# Questions at a Regulator's Surface: Nanobody Swaps, One Trial at a Time

Target, a PadR-family transcriptional regulator from Bacillota (possibly one domain of it): MKSNPLTESTFYILLALASEPLHGYGIIKKVELLSENTIILAAGTLYGALENLKKSHLVDQMLIQDNSRRKVYQITDTGLEVLSHDYLRMKKLCLIAESILKKGEK

Starting binder, a nanobody of 126 residues: QVQLVESGGGLVQAGGSLRLSCAASGRTSSLYAMGWFRQAPGKEREIVGAISANGDSTYYADSVRGRVTISRDYAQNTVYLQMNSLKPEDTAVYYCAAGGGFLVSTLINRNYIRYWGQGTQVTVSS

Co-folded model of the target and the binder:
């Protein structure tokens, strides 16, 4: 894995899509839920981020046979790898910090 | 890429039991919900059961409820379907599937299924 750390909003967008494919509004609501309302995405900001994620092959649009005209986005295998790598990076940082900061006080 | 390989199919007498295994490969395979489908001759493929990526949630079709159990072994990266009290109506090719995310809903909505195995035959004789 050779990517920089994800921005917080990108991390939450990928995390939302790791659960299931979602429409754009569904992504906004899932990010709000997952972040406990600390990340509130305006639609323009979301669709700009999705465009960048599509260009990076981390997200794509699904071809769906239904009557809905809404675009459904899904995380790719590469997107899951990037998300997982960033998760593991943060987990390792927390473990390292714990040994120095002596987290014993709770 | 995820690859799914089923095993454990075979011939069993009615009332018997069988355990199917699905070996998953690929770096992200543990992050998908997993499930079992079956297809009898001349019929459409139908869900049998599903389990979420982390194992906290399961789903079972009404036709098999109470007779099957789905489980995951993360160390072996394998999904199991334990089938008990088998009936001739359970005769089918059984397929392992991976959804497009963590949730069982990605197996219930067939549009969201991302990977399929090649299938293993189960034959229940009377």
């Amino acid at each position: 894995m050779k990517s920089n750390p994800l921005t917080e909003s990108t991390f939450y967008i990928l995390l939302a899509l790791a659960s299931e494919p979602l429409h754009g509004y569904g992504i906004i609501k899932k990010v709000e839920l997952l972040s406990e309302n600390t990340i509130i995405l305006a639609a323009g900001t979301l669709y700009g981020a999705l465009e960048n994620l599509k260009k990076s092959h981390l997200v794509d649009q699904m071809l769906i046979q239904d009557n809905s005209r809404r675009k459904v986005y899904q995380i790719t295998d590469t997107g899951l790898e990037v998300l997982s790598h960033d998760y593991l990076r943060m987990k390792k940082l927390c473990l390292i910090a714990e040994s120095i900061l002596k987290k014993g006080e709770k | 890429q995820v690859q799914l390989v089923e095993s454990g199919g075979g011939l069993v007498q009615a009332g018997g039991s069988l355990r199917l295994s699905c070996a998953a490969s690929g770096r992200t395979s543990s992050l998908y919900a997993m499930g079992w489908f079956r297809q009898a001759p001349g019929k459409e493929r139908e869900i049998v059961g599903a389990i979420s990526a982390n194992g906290d949630s399961t789903y079972y079709a009404d036709s098999v409820r109470g007779r099957v159990t789905i489980s995951r072994d993360y160390a072996q990266n394998t999904v199991y379907l334990q089938m008990n009290s088998l009936k001739p109506e359970d005769t089918a090719v059984y397929y392992c599937a991976a959804g497009g995310g963590f949730l069982v809903s990605t197996l219930i909505n067939r549009n969201y299924i991302r990977y399929w195995g090649q299938g293993t035959q189960v034959t229940v004789s009377s």

PadR-family proteins are DNA-binding regulators of transcription. Everything below, structures and binding outcomes alike, is calculated; nothing has been measured.

The site on the target combines three kinds of surface. Helices supply Leu17, Ala18, Ser19, Asp77, Leu80, Glu81 and Ser84. Strands supply Asp60, Met62, Val72, Gln74 and Ile75, and loops supply Glu20, Pro21, Ile64 and Thr76. It is part greasy, part polar, with several acidic side chains.

The starting binder meets it with two loops. In CDR1, Thr28, Leu31 and Tyr32 lie against target Leu80, and Tyr32 also hydrogen-bonds to target Asp77. In CDR3, the backbones of Phe102 and Leu103 hydrogen-bond to the backbones of target Ala18 and Ser19, Tyr112 covers a greasy patch, and Arg114 and Tyr115 reach target Asp77. Each trial alters the working design, meaning the best binder so far.

## Trial 1: R114K

Problem: Arg114, in CDR3, forms a salt bridge with target Asp77 and hydrogen-bonds to the backbone of target Ile75. The swap puts Lys there. Is the variant predicted to bind the target more or less avidly than the working design?

Solution: Equally avidly, by prediction, so the working design stays as it is. Lys114 keeps both the salt bridge and the hydrogen bond. The likely reason is that both side chains carry a positive charge, which is what target Asp77 attracts.

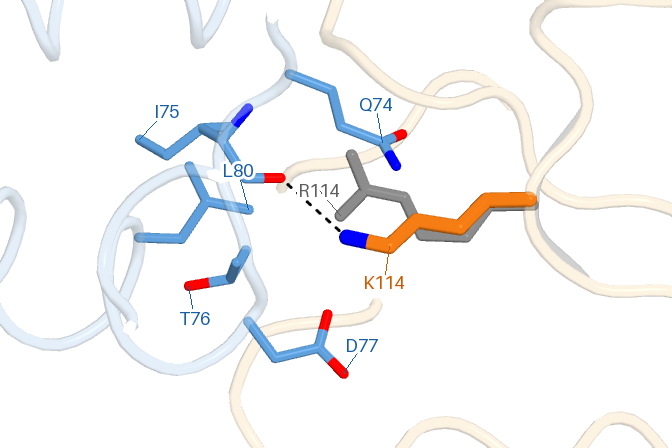
Close-up of R114K with target residues Gln74, Ile75, Thr76, Asp77 and Leu80; the old side chain is gray, the new one orange and the target blue. These views use one predicted model apiece and draw its polar contacts as dashes; the discussion ignores those that don't recur across predictions.

## Trial 2: L31F/G100L

Problem: Leu31, in CDR1, lies against target Leu80. Gly100, in CDR3, only grazes target Leu17 and Pro21. The swaps bring in Phe31 and Leu100. Does the L31F/G100L variant outperform the working design in predicted binding?

Solution: No, it is predicted to underperform, and neither swap is kept. Yet contacts increase: Phe31 touches target Leu80 and Ser84, while Leu100 covers target Pro21 and Gln74. The contacts therefore don't explain the loss, and this trial can't say which swap is responsible.

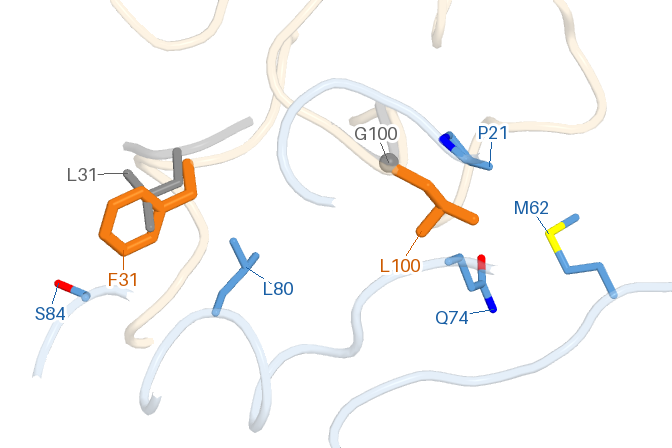
Close-up of L31F and G100L with target residues Pro21, Met62, Gln74, Leu80 and Ser84.

## Trial 3: F102N/Y112M

Problem: The backbone of Phe102 hydrogen-bonds to the backbones of target Ala18 and Ser19. Tyr112 rests on target Pro21, Met62 and Ile64. Both are in CDR3, and they become Asn and Met. Claim: the variant and the working design are predicted to bind about equally. True or false?

Solution: True, about equally, as far as the model can tell; the working design is unchanged. Asn102 keeps the backbone hydrogen bonds and touches target Ser19. Met112 keeps only target Pro21, and the binder's Ser105 and Arg114 lose their bonds to target Glu20 and Asp77. Why these losses cost nothing overall is unclear from the contacts.

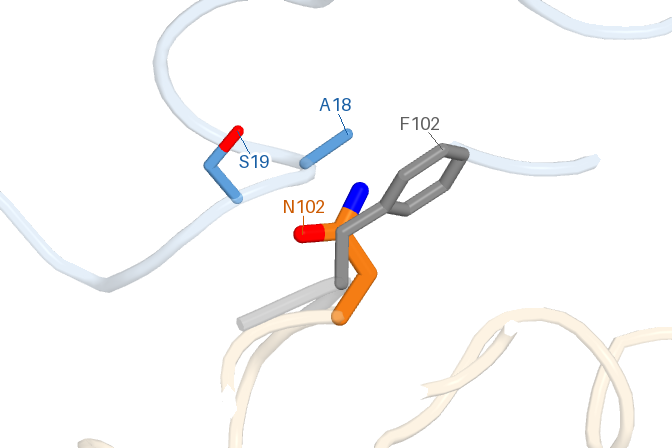
Close-up of F102N with target residues Ala18 and Ser19.

## Trial 4: Y112A

Problem: Tyr112 again, this time alone. Its ring covers target Pro21, Met62 and Ile64, and the swap cuts it back to Ala. Does Y112A reduce the binder's predicted affinity for the target?

Solution: Yes, the predicted drop is large, and Tyr112 stays. The model finds no trustworthy placement for the variant, so it offers no new contacts to read. The likely reason is size: Ala is too small to cover the greasy patch that Tyr fills.

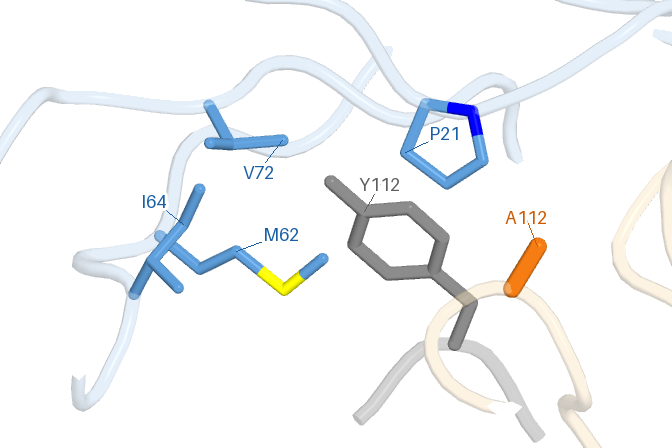
Close-up of Y112A with target residues Pro21, Met62, Ile64 and Val72.

## Trial 5: F102L/L103K

Problem: Neighbors Phe102 and Leu103 both hydrogen-bond through their backbones, to target Ala18 and Ser19, and the Leu103 side chain also lies on target Ser19 and Glu20. The swaps make them Leu102 and Lys103. In the computational model, does the pair tighten or loosen the complex?

Solution: It loosens the modelled complex badly, and the working design stands. Leu102 keeps its backbone bond to target Ala18 only, and Lys103 loses its own. Lys103 also sits near target Lys30, and two positive charges repel, which may be part of the trouble. The swaps are not separated here.

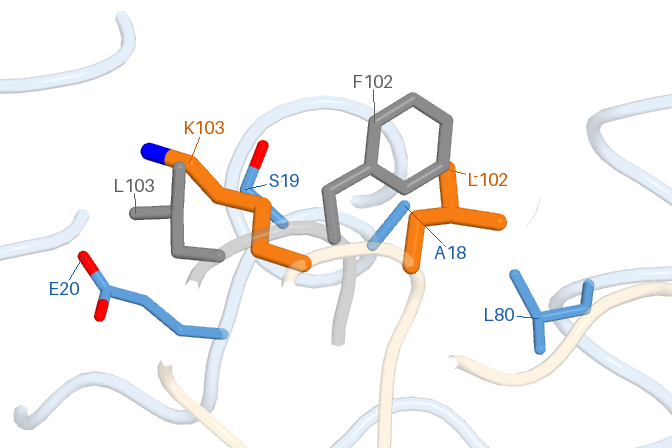
Close-up of F102L and L103K with target residues Ala18, Ser19, Glu20 and Leu80.

## Trial 6: R27K/L31M

Problem: Two CDR1 positions change. Arg27 makes only marginal contact with target Glu81, and Leu31 lies against target Leu80. They become Lys27 and Met31. Is predicted binding gained or reduced with R27K/L31M?

Solution: Gained, by prediction, and both swaps are carried forward. Lys27 is as marginal as Arg27 was, while Met31 touches target Leu80 and now Ser84. The longer Met side chain may help by covering more surface. That is tentative, since Phe31 made the same contacts in trial 2's losing pair.

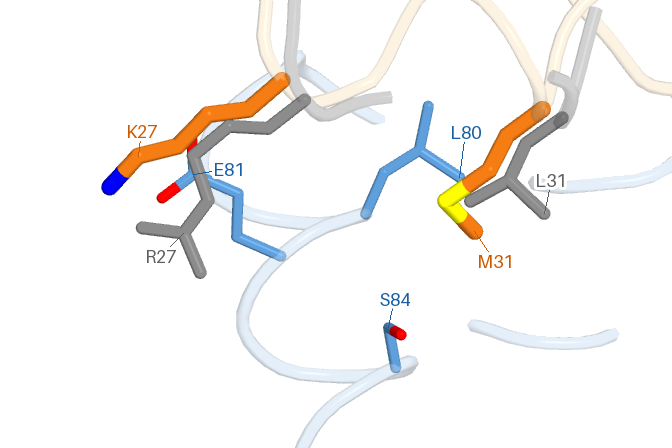
Close-up of R27K and L31M with target residues Leu80, Glu81 and Ser84.

## Trial 7: G100L

Problem: Gly100 has no side chain and just skims target Leu17, Glu20 and Pro21. Here Leu replaces it, with nothing else altered. Is the variant predicted to bind more or less avidly than the working design?

Solution: Far less avidly, according to the prediction, so Gly100 remains. Leu100 gains contact with target Pro21, Met62 and Gln74, but elsewhere the binder's Thr28 loses target Asp77 and Arg114 loses a hydrogen bond to target Gln74. Perhaps the added bulk fits only at the expense of neighboring contacts.

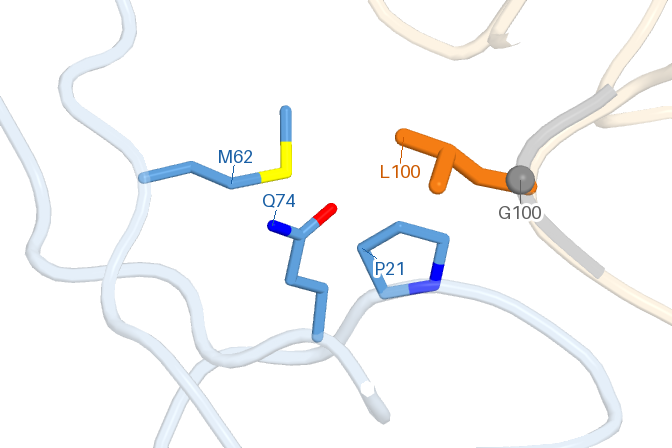
Close-up of G100L with target residues Pro21, Met62 and Gln74.

## Trial 8: G101S/L103F

Problem: Gly101 passes close to target Ala18, Ser19 and Glu20. Leu103 holds target Ser19 by a backbone hydrogen bond and lies on target Ser19 and Glu20. The swaps are Ser101 and Phe103. Does this variant outperform the working design in predicted binding?

Solution: No, it is predicted to underperform by a wide margin, and both swaps are dropped. The model settles on no reliable arrangement, so the new contacts are unknown. Both replacements are larger, and this stretch may lack room for them, but the trial can't tell one from the other.

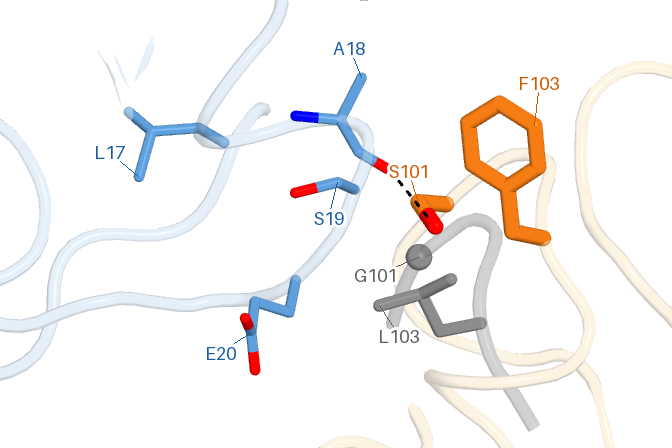
Close-up of G101S and L103F with target residues Leu17, Ala18, Ser19 and Glu20.

## Trial 9: Y32K/G100Y

Problem: Tyr32, in CDR1, hydrogen-bonds to target Asp77 and lies on target Leu80. Gly100, in CDR3, barely meets target Leu17, Glu20 and Pro21. They become Lys32 and Tyr100. Claim: the variant and the working design are predicted to bind about equally. True or false?

Solution: False; the variant is predicted to bind worse, and the working design holds. Lys32 makes a salt bridge with target Asp77 but leaves target Leu80. Tyr100 gains target Pro21, Met62 and Gln74, while the binder's Arg114 loses its hydrogen bonds to target Gln74 and the backbone of Ile75. Those losses may outweigh the gains; the swaps can't be judged singly.

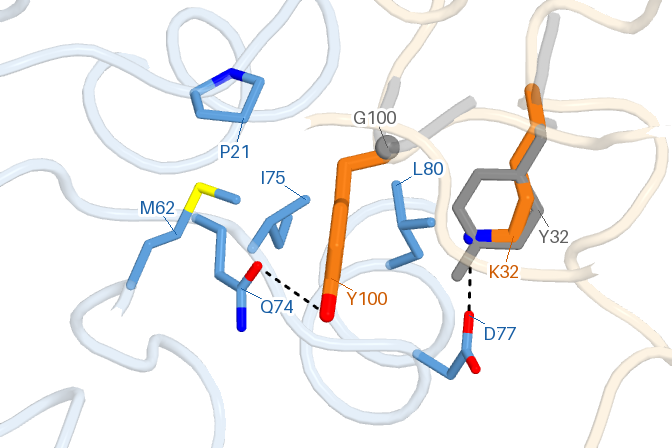
Close-up of Y32K and G100Y with target residues Pro21, Met62, Gln74, Ile75, Asp77 and Leu80.

## Trial 10: F102A

Problem: Phe102 bonds through its backbone to target Ala18 and Ser19, and its ring rests on target Ser19. The swap trims the side chain to Ala. Does F102A reduce the binder's predicted affinity?

Solution: No, it raises the predicted affinity, and Ala102 joins the working design. Both backbone hydrogen bonds survive; only the ring's contact with target Ser19 goes. The likely reason is that the backbone does the useful work here, and a large greasy ring beside polar Ser19 adds little.

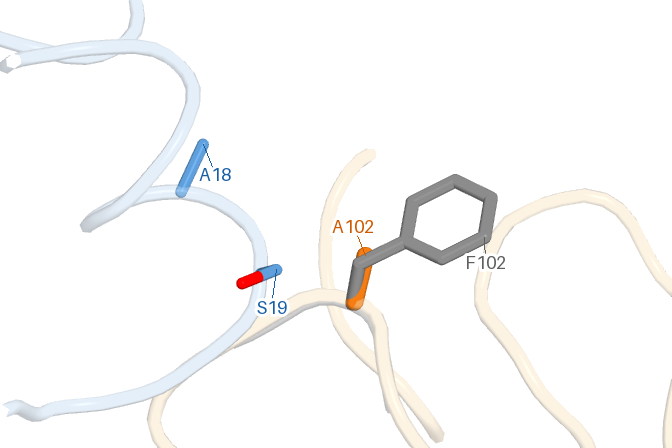
Close-up of F102A with target residues Ala18 and Ser19.

## Trial 11: M31F/A102F

Problem: Met31 touches target Leu80 and Ser84. Ala102 offers its backbone to target Ala18 and Ser19. The swaps place Phe at both positions. In the computational model, does the pair tighten or loosen the complex?

Solution: It loosens the modelled complex, and neither Phe is kept. Phe31 touches the same two target residues as Met31, and Phe102 keeps the backbone bonds while regaining target Ser19. No contact is lost, so the contacts don't explain the result. The return of bulk at 102 fits trial 10, though Phe31 may share the blame.

## Trial 12: L103S/Y112I

Problem: Leu103 pairs a backbone hydrogen bond to target Ser19 with side-chain contact on target Ser19 and Glu20. Tyr112 covers target Pro21 and Met62. They become Ser103 and Ile112. Is predicted binding gained or reduced?

Solution: Reduced, by prediction, so the working design stays put. Ser103 keeps the backbone bond but not the side-chain contact. Ile112 touches target Pro21 and Ile64, and the binder's Arg110 gains a salt bridge with target Glu20 and a hydrogen bond to the backbone of Pro21. Small, polar Ser probably covers too little, but Ile112 may contribute to the loss.

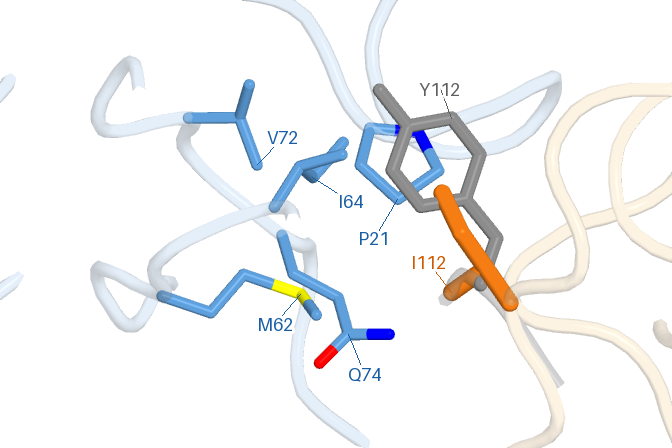
Close-up of Y112I with target residues Pro21, Met62, Ile64, Val72 and Gln74.

## Trial 13: L103V/Y112P

Problem: The same two CDR3 positions, with the same starting contacts, now receive Val103 and Pro112. Is this variant predicted to bind more or less avidly than the working design?

Solution: Less avidly, the model predicts, and the swaps are set aside. Val103 retains every contact Leu103 had. Pro112 touches target Met62 but not Pro21, and the binder's Ser105 loses its hydrogen bond to target Glu20, while Arg114 gains contact with target Gln74. A likely factor is that Pro, smaller than Tyr and not aromatic, covers less of the patch.

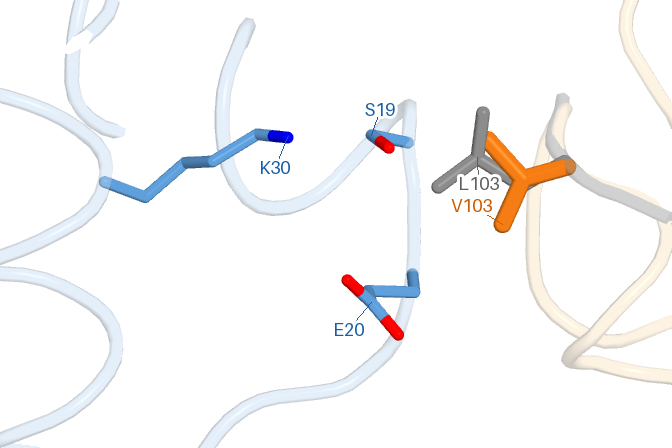
Close-up of L103V with target residues Ser19, Glu20 and Lys30.

## Trial 14: G100Y/N111M

Problem: Gly100 scarcely meets target Leu17 and Pro21, and Asn111, also in CDR3, lies against target Ile64. The swaps are Tyr100 and Met111. Does the variant outperform the working design in predicted binding?

Solution: No, it is predicted to fall far short, and both original residues stay. Tyr100 covers target Pro21, Met62 and Gln74, and Met111 still touches target Ile64. On contacts alone this looks like a gain, so the contacts don't explain the loss. Bulk at position 100 is a suspect, as in trial 7.

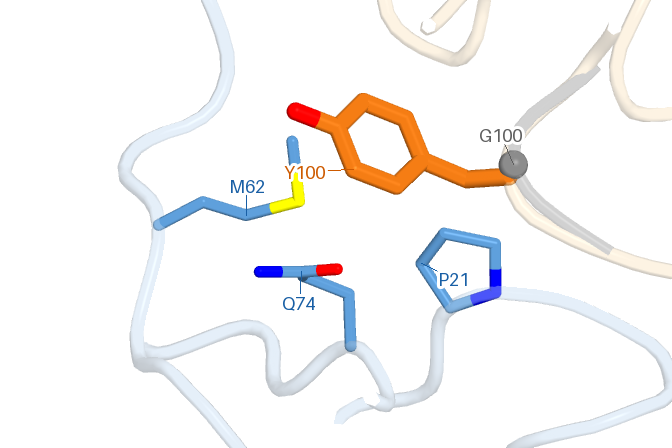
Close-up of G100Y with target residues Pro21, Met62 and Gln74.

## Trial 15: T28A/Y32R

Problem: In CDR1, Thr28 hydrogen-bonds to target Asp77 and touches target Asp77 and Leu80. Tyr32 also bonds to target Asp77 and lies on Leu80. They become Ala28 and Arg32. Claim: the variant and the working design are predicted to bind about equally. True or false?

Solution: False; the variant is predicted to bind better, and both swaps are carried forward. Ala28 keeps its contacts but not its hydrogen bond. Arg32 forms a salt bridge with target Asp77 and stays on target Leu80. The binder's Arg114 moves its salt bridge from target Asp77 to Asp60. The likely reason is charge: two positive side chains now each pair with a different acid.

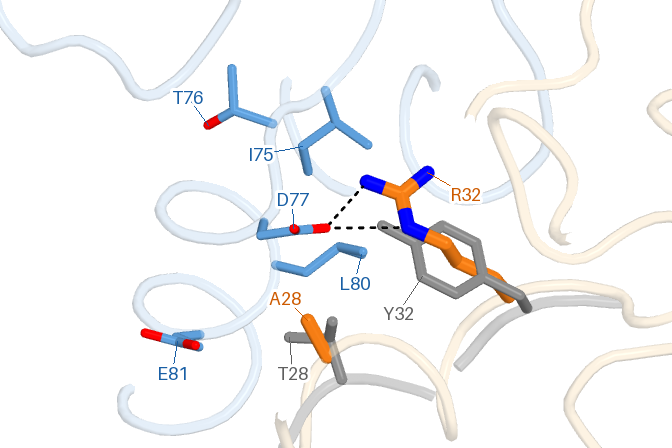
Close-up of T28A and Y32R with target residues Ile75, Thr76, Asp77, Leu80 and Glu81.

## Trial 16: S105Y/Y115G

Problem: Ser105 only brushes target Glu20. Tyr115 hydrogen-bonds to target Asp77 and lies against it. Both are in CDR3, and the swaps give Tyr105 and Gly115. Does the pair reduce the binder's predicted affinity?

Solution: Yes, the predicted loss is large, and the working design is kept. No dependable pose emerges, so new contacts can't be described. Gly115 has no side chain to meet target Asp77, which may matter, but bulky Tyr105 could be equally at fault.

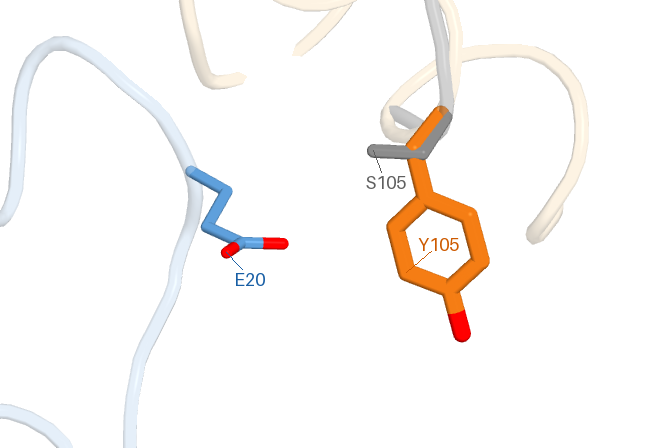
Close-up of S105Y, laid onto the earlier design's pose, with target residue Glu20.

## Trial 17: R114Y/Y115N

Problem: Arg114 forms a salt bridge with target Asp60 and both hydrogen-bonds to and rests on target Gln74. Tyr115 bonds to and lies on target Asp77. They become Tyr114 and Asn115. In the computational model, does this tighten or loosen the complex?

Solution: Neither; the modelled binding is about the same, and the working design stays. Tyr114 touches target Gln74, Thr76 and Asp77 and hydrogen-bonds to the backbone of Asp77, while Asn115 has no steady contact. The binder's Arg32 adds a bond to the backbone of target Ile75, and the backbones of its Val2 and Tyr112 bond to target Asp77 and Gln74. These new polar contacts probably offset the lost salt bridge.

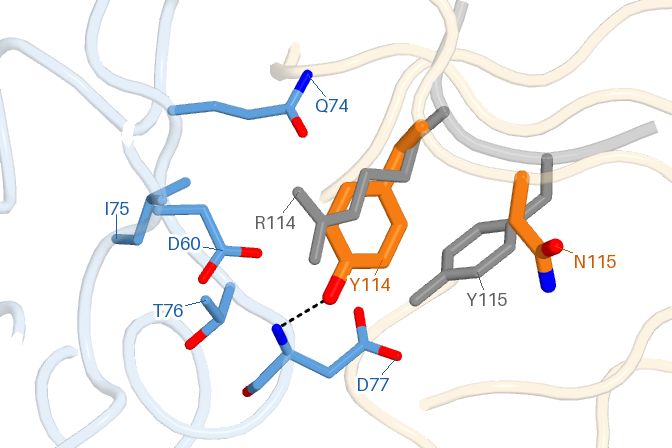
Close-up of R114Y and Y115N with target residues Asp60, Gln74, Ile75, Thr76 and Asp77.

## Trial 18: G101M/T106H

Problem: Gly101 runs close by target Ala18, Ser19, Glu20 and Pro21, and Thr106 lies against target Glu20. Met101 and His106 replace them in CDR3. Is predicted binding gained or reduced?

Solution: Reduced, and by a lot, in the prediction; neither swap is kept. The model gives no pose firm enough to read. Met is far larger than Gly, and crowding at 101 is a reasonable guess, but His106 can't be cleared.

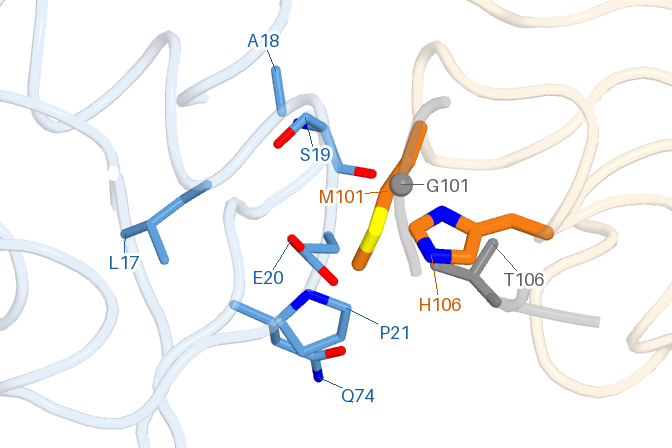
Close-up of G101M and T106H with target residues Leu17, Ala18, Ser19, Glu20, Pro21 and Gln74.

## Trial 19: R32Y/G100L

Problem: Arg32 holds target Asp77 by a salt bridge and lies on target Leu80. Gly100 just grazes target Leu17, Pro21 and Ile75. The swaps are Tyr32 and Leu100. Is the variant predicted to bind more or less avidly than the working design?

Solution: Far less avidly, by prediction, so Arg32 and Gly100 stay. Tyr32 hydrogen-bonds to target Asp77, and Leu100 covers target Pro21, Met62 and Gln74, but the binder's Arg114 loses target Asp60 and Gln74. Losing charge pairs with two target acids probably hurts, and Leu100 already does badly alone in trial 7.

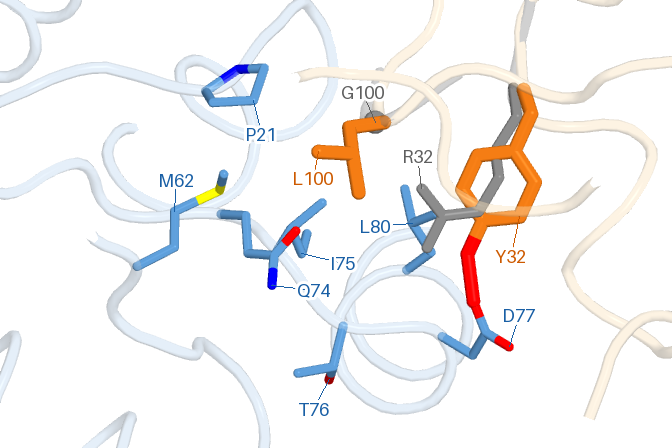
Close-up of R32Y and G100L with target residues Pro21, Met62, Gln74, Ile75, Thr76, Asp77 and Leu80.

## The design that remains

The overall best is the working design from trial 15. It carries R27K/T28A/L31M/Y32R/F102A and is predicted to bind far better than the starting binder.

Final binder: QVQLVESGGGLVQAGGSLRLSCAASGKASSMRAMGWFRQAPGKEREIVGAISANGDSTYYADSVRGRVTISRDYAQNTVYLQMNSLKPEDTAVYYCAAGGGALVSTLINRNYIRYWGQGTQVTVSS

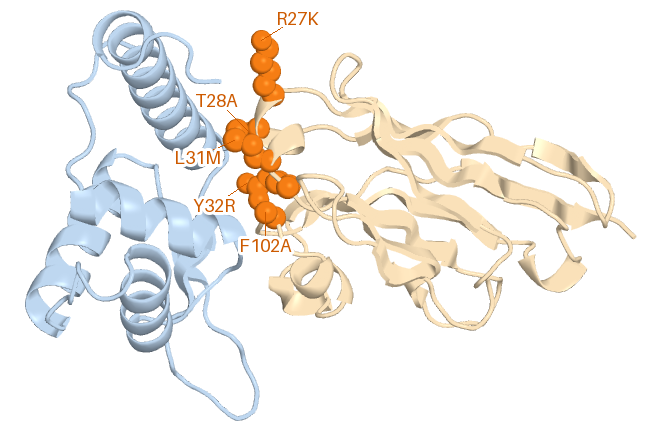
The whole final complex, target pale blue and binder pale orange, with the side chains that differ from the start shown as orange spheres.

## What this target wants from a binder

In CDR1, the predictions favor a positive side chain at 32 that pairs with target Asp77 while still covering target Leu80. Arg does both; Lys, tried beside G100Y, loses Leu80. Met suits position 31 better than Phe in the pairs tried, and Ala is acceptable at 28, but no trial isolates these positions.

In CDR3, position 102 works through its backbone, which bonds to target Ala18 and Ser19. A small side chain is favored there, and F102A shows this on its own. Next to it, Leu103 is best left alone: Lys, Phe, Ser and Val all appear in losing pairs. Position 112 needs size to cover the greasy patch around target Pro21 and Met62. Ala alone is very costly there, and Tyr is the safest choice, though Met is tolerated beside F102N.

Position 114 is more forgiving. Lys matches Arg there, and even Tyr holds level beside Y115N. Tyr115 makes useful contact with target Asp77, but that same trial suggests it can be replaced.

The clearest thing to avoid is bulk at Gly100. Leu fails alone, and every pair with Leu or Tyr there loses, even as contacts with the target increase. Gly101 looks similar, though it is only tested in pairs. More contact, then, is not the same as better predicted binding: the predictions favor a slim CDR3 tip, a broad aromatic at 112 and positive charge facing the target's acids.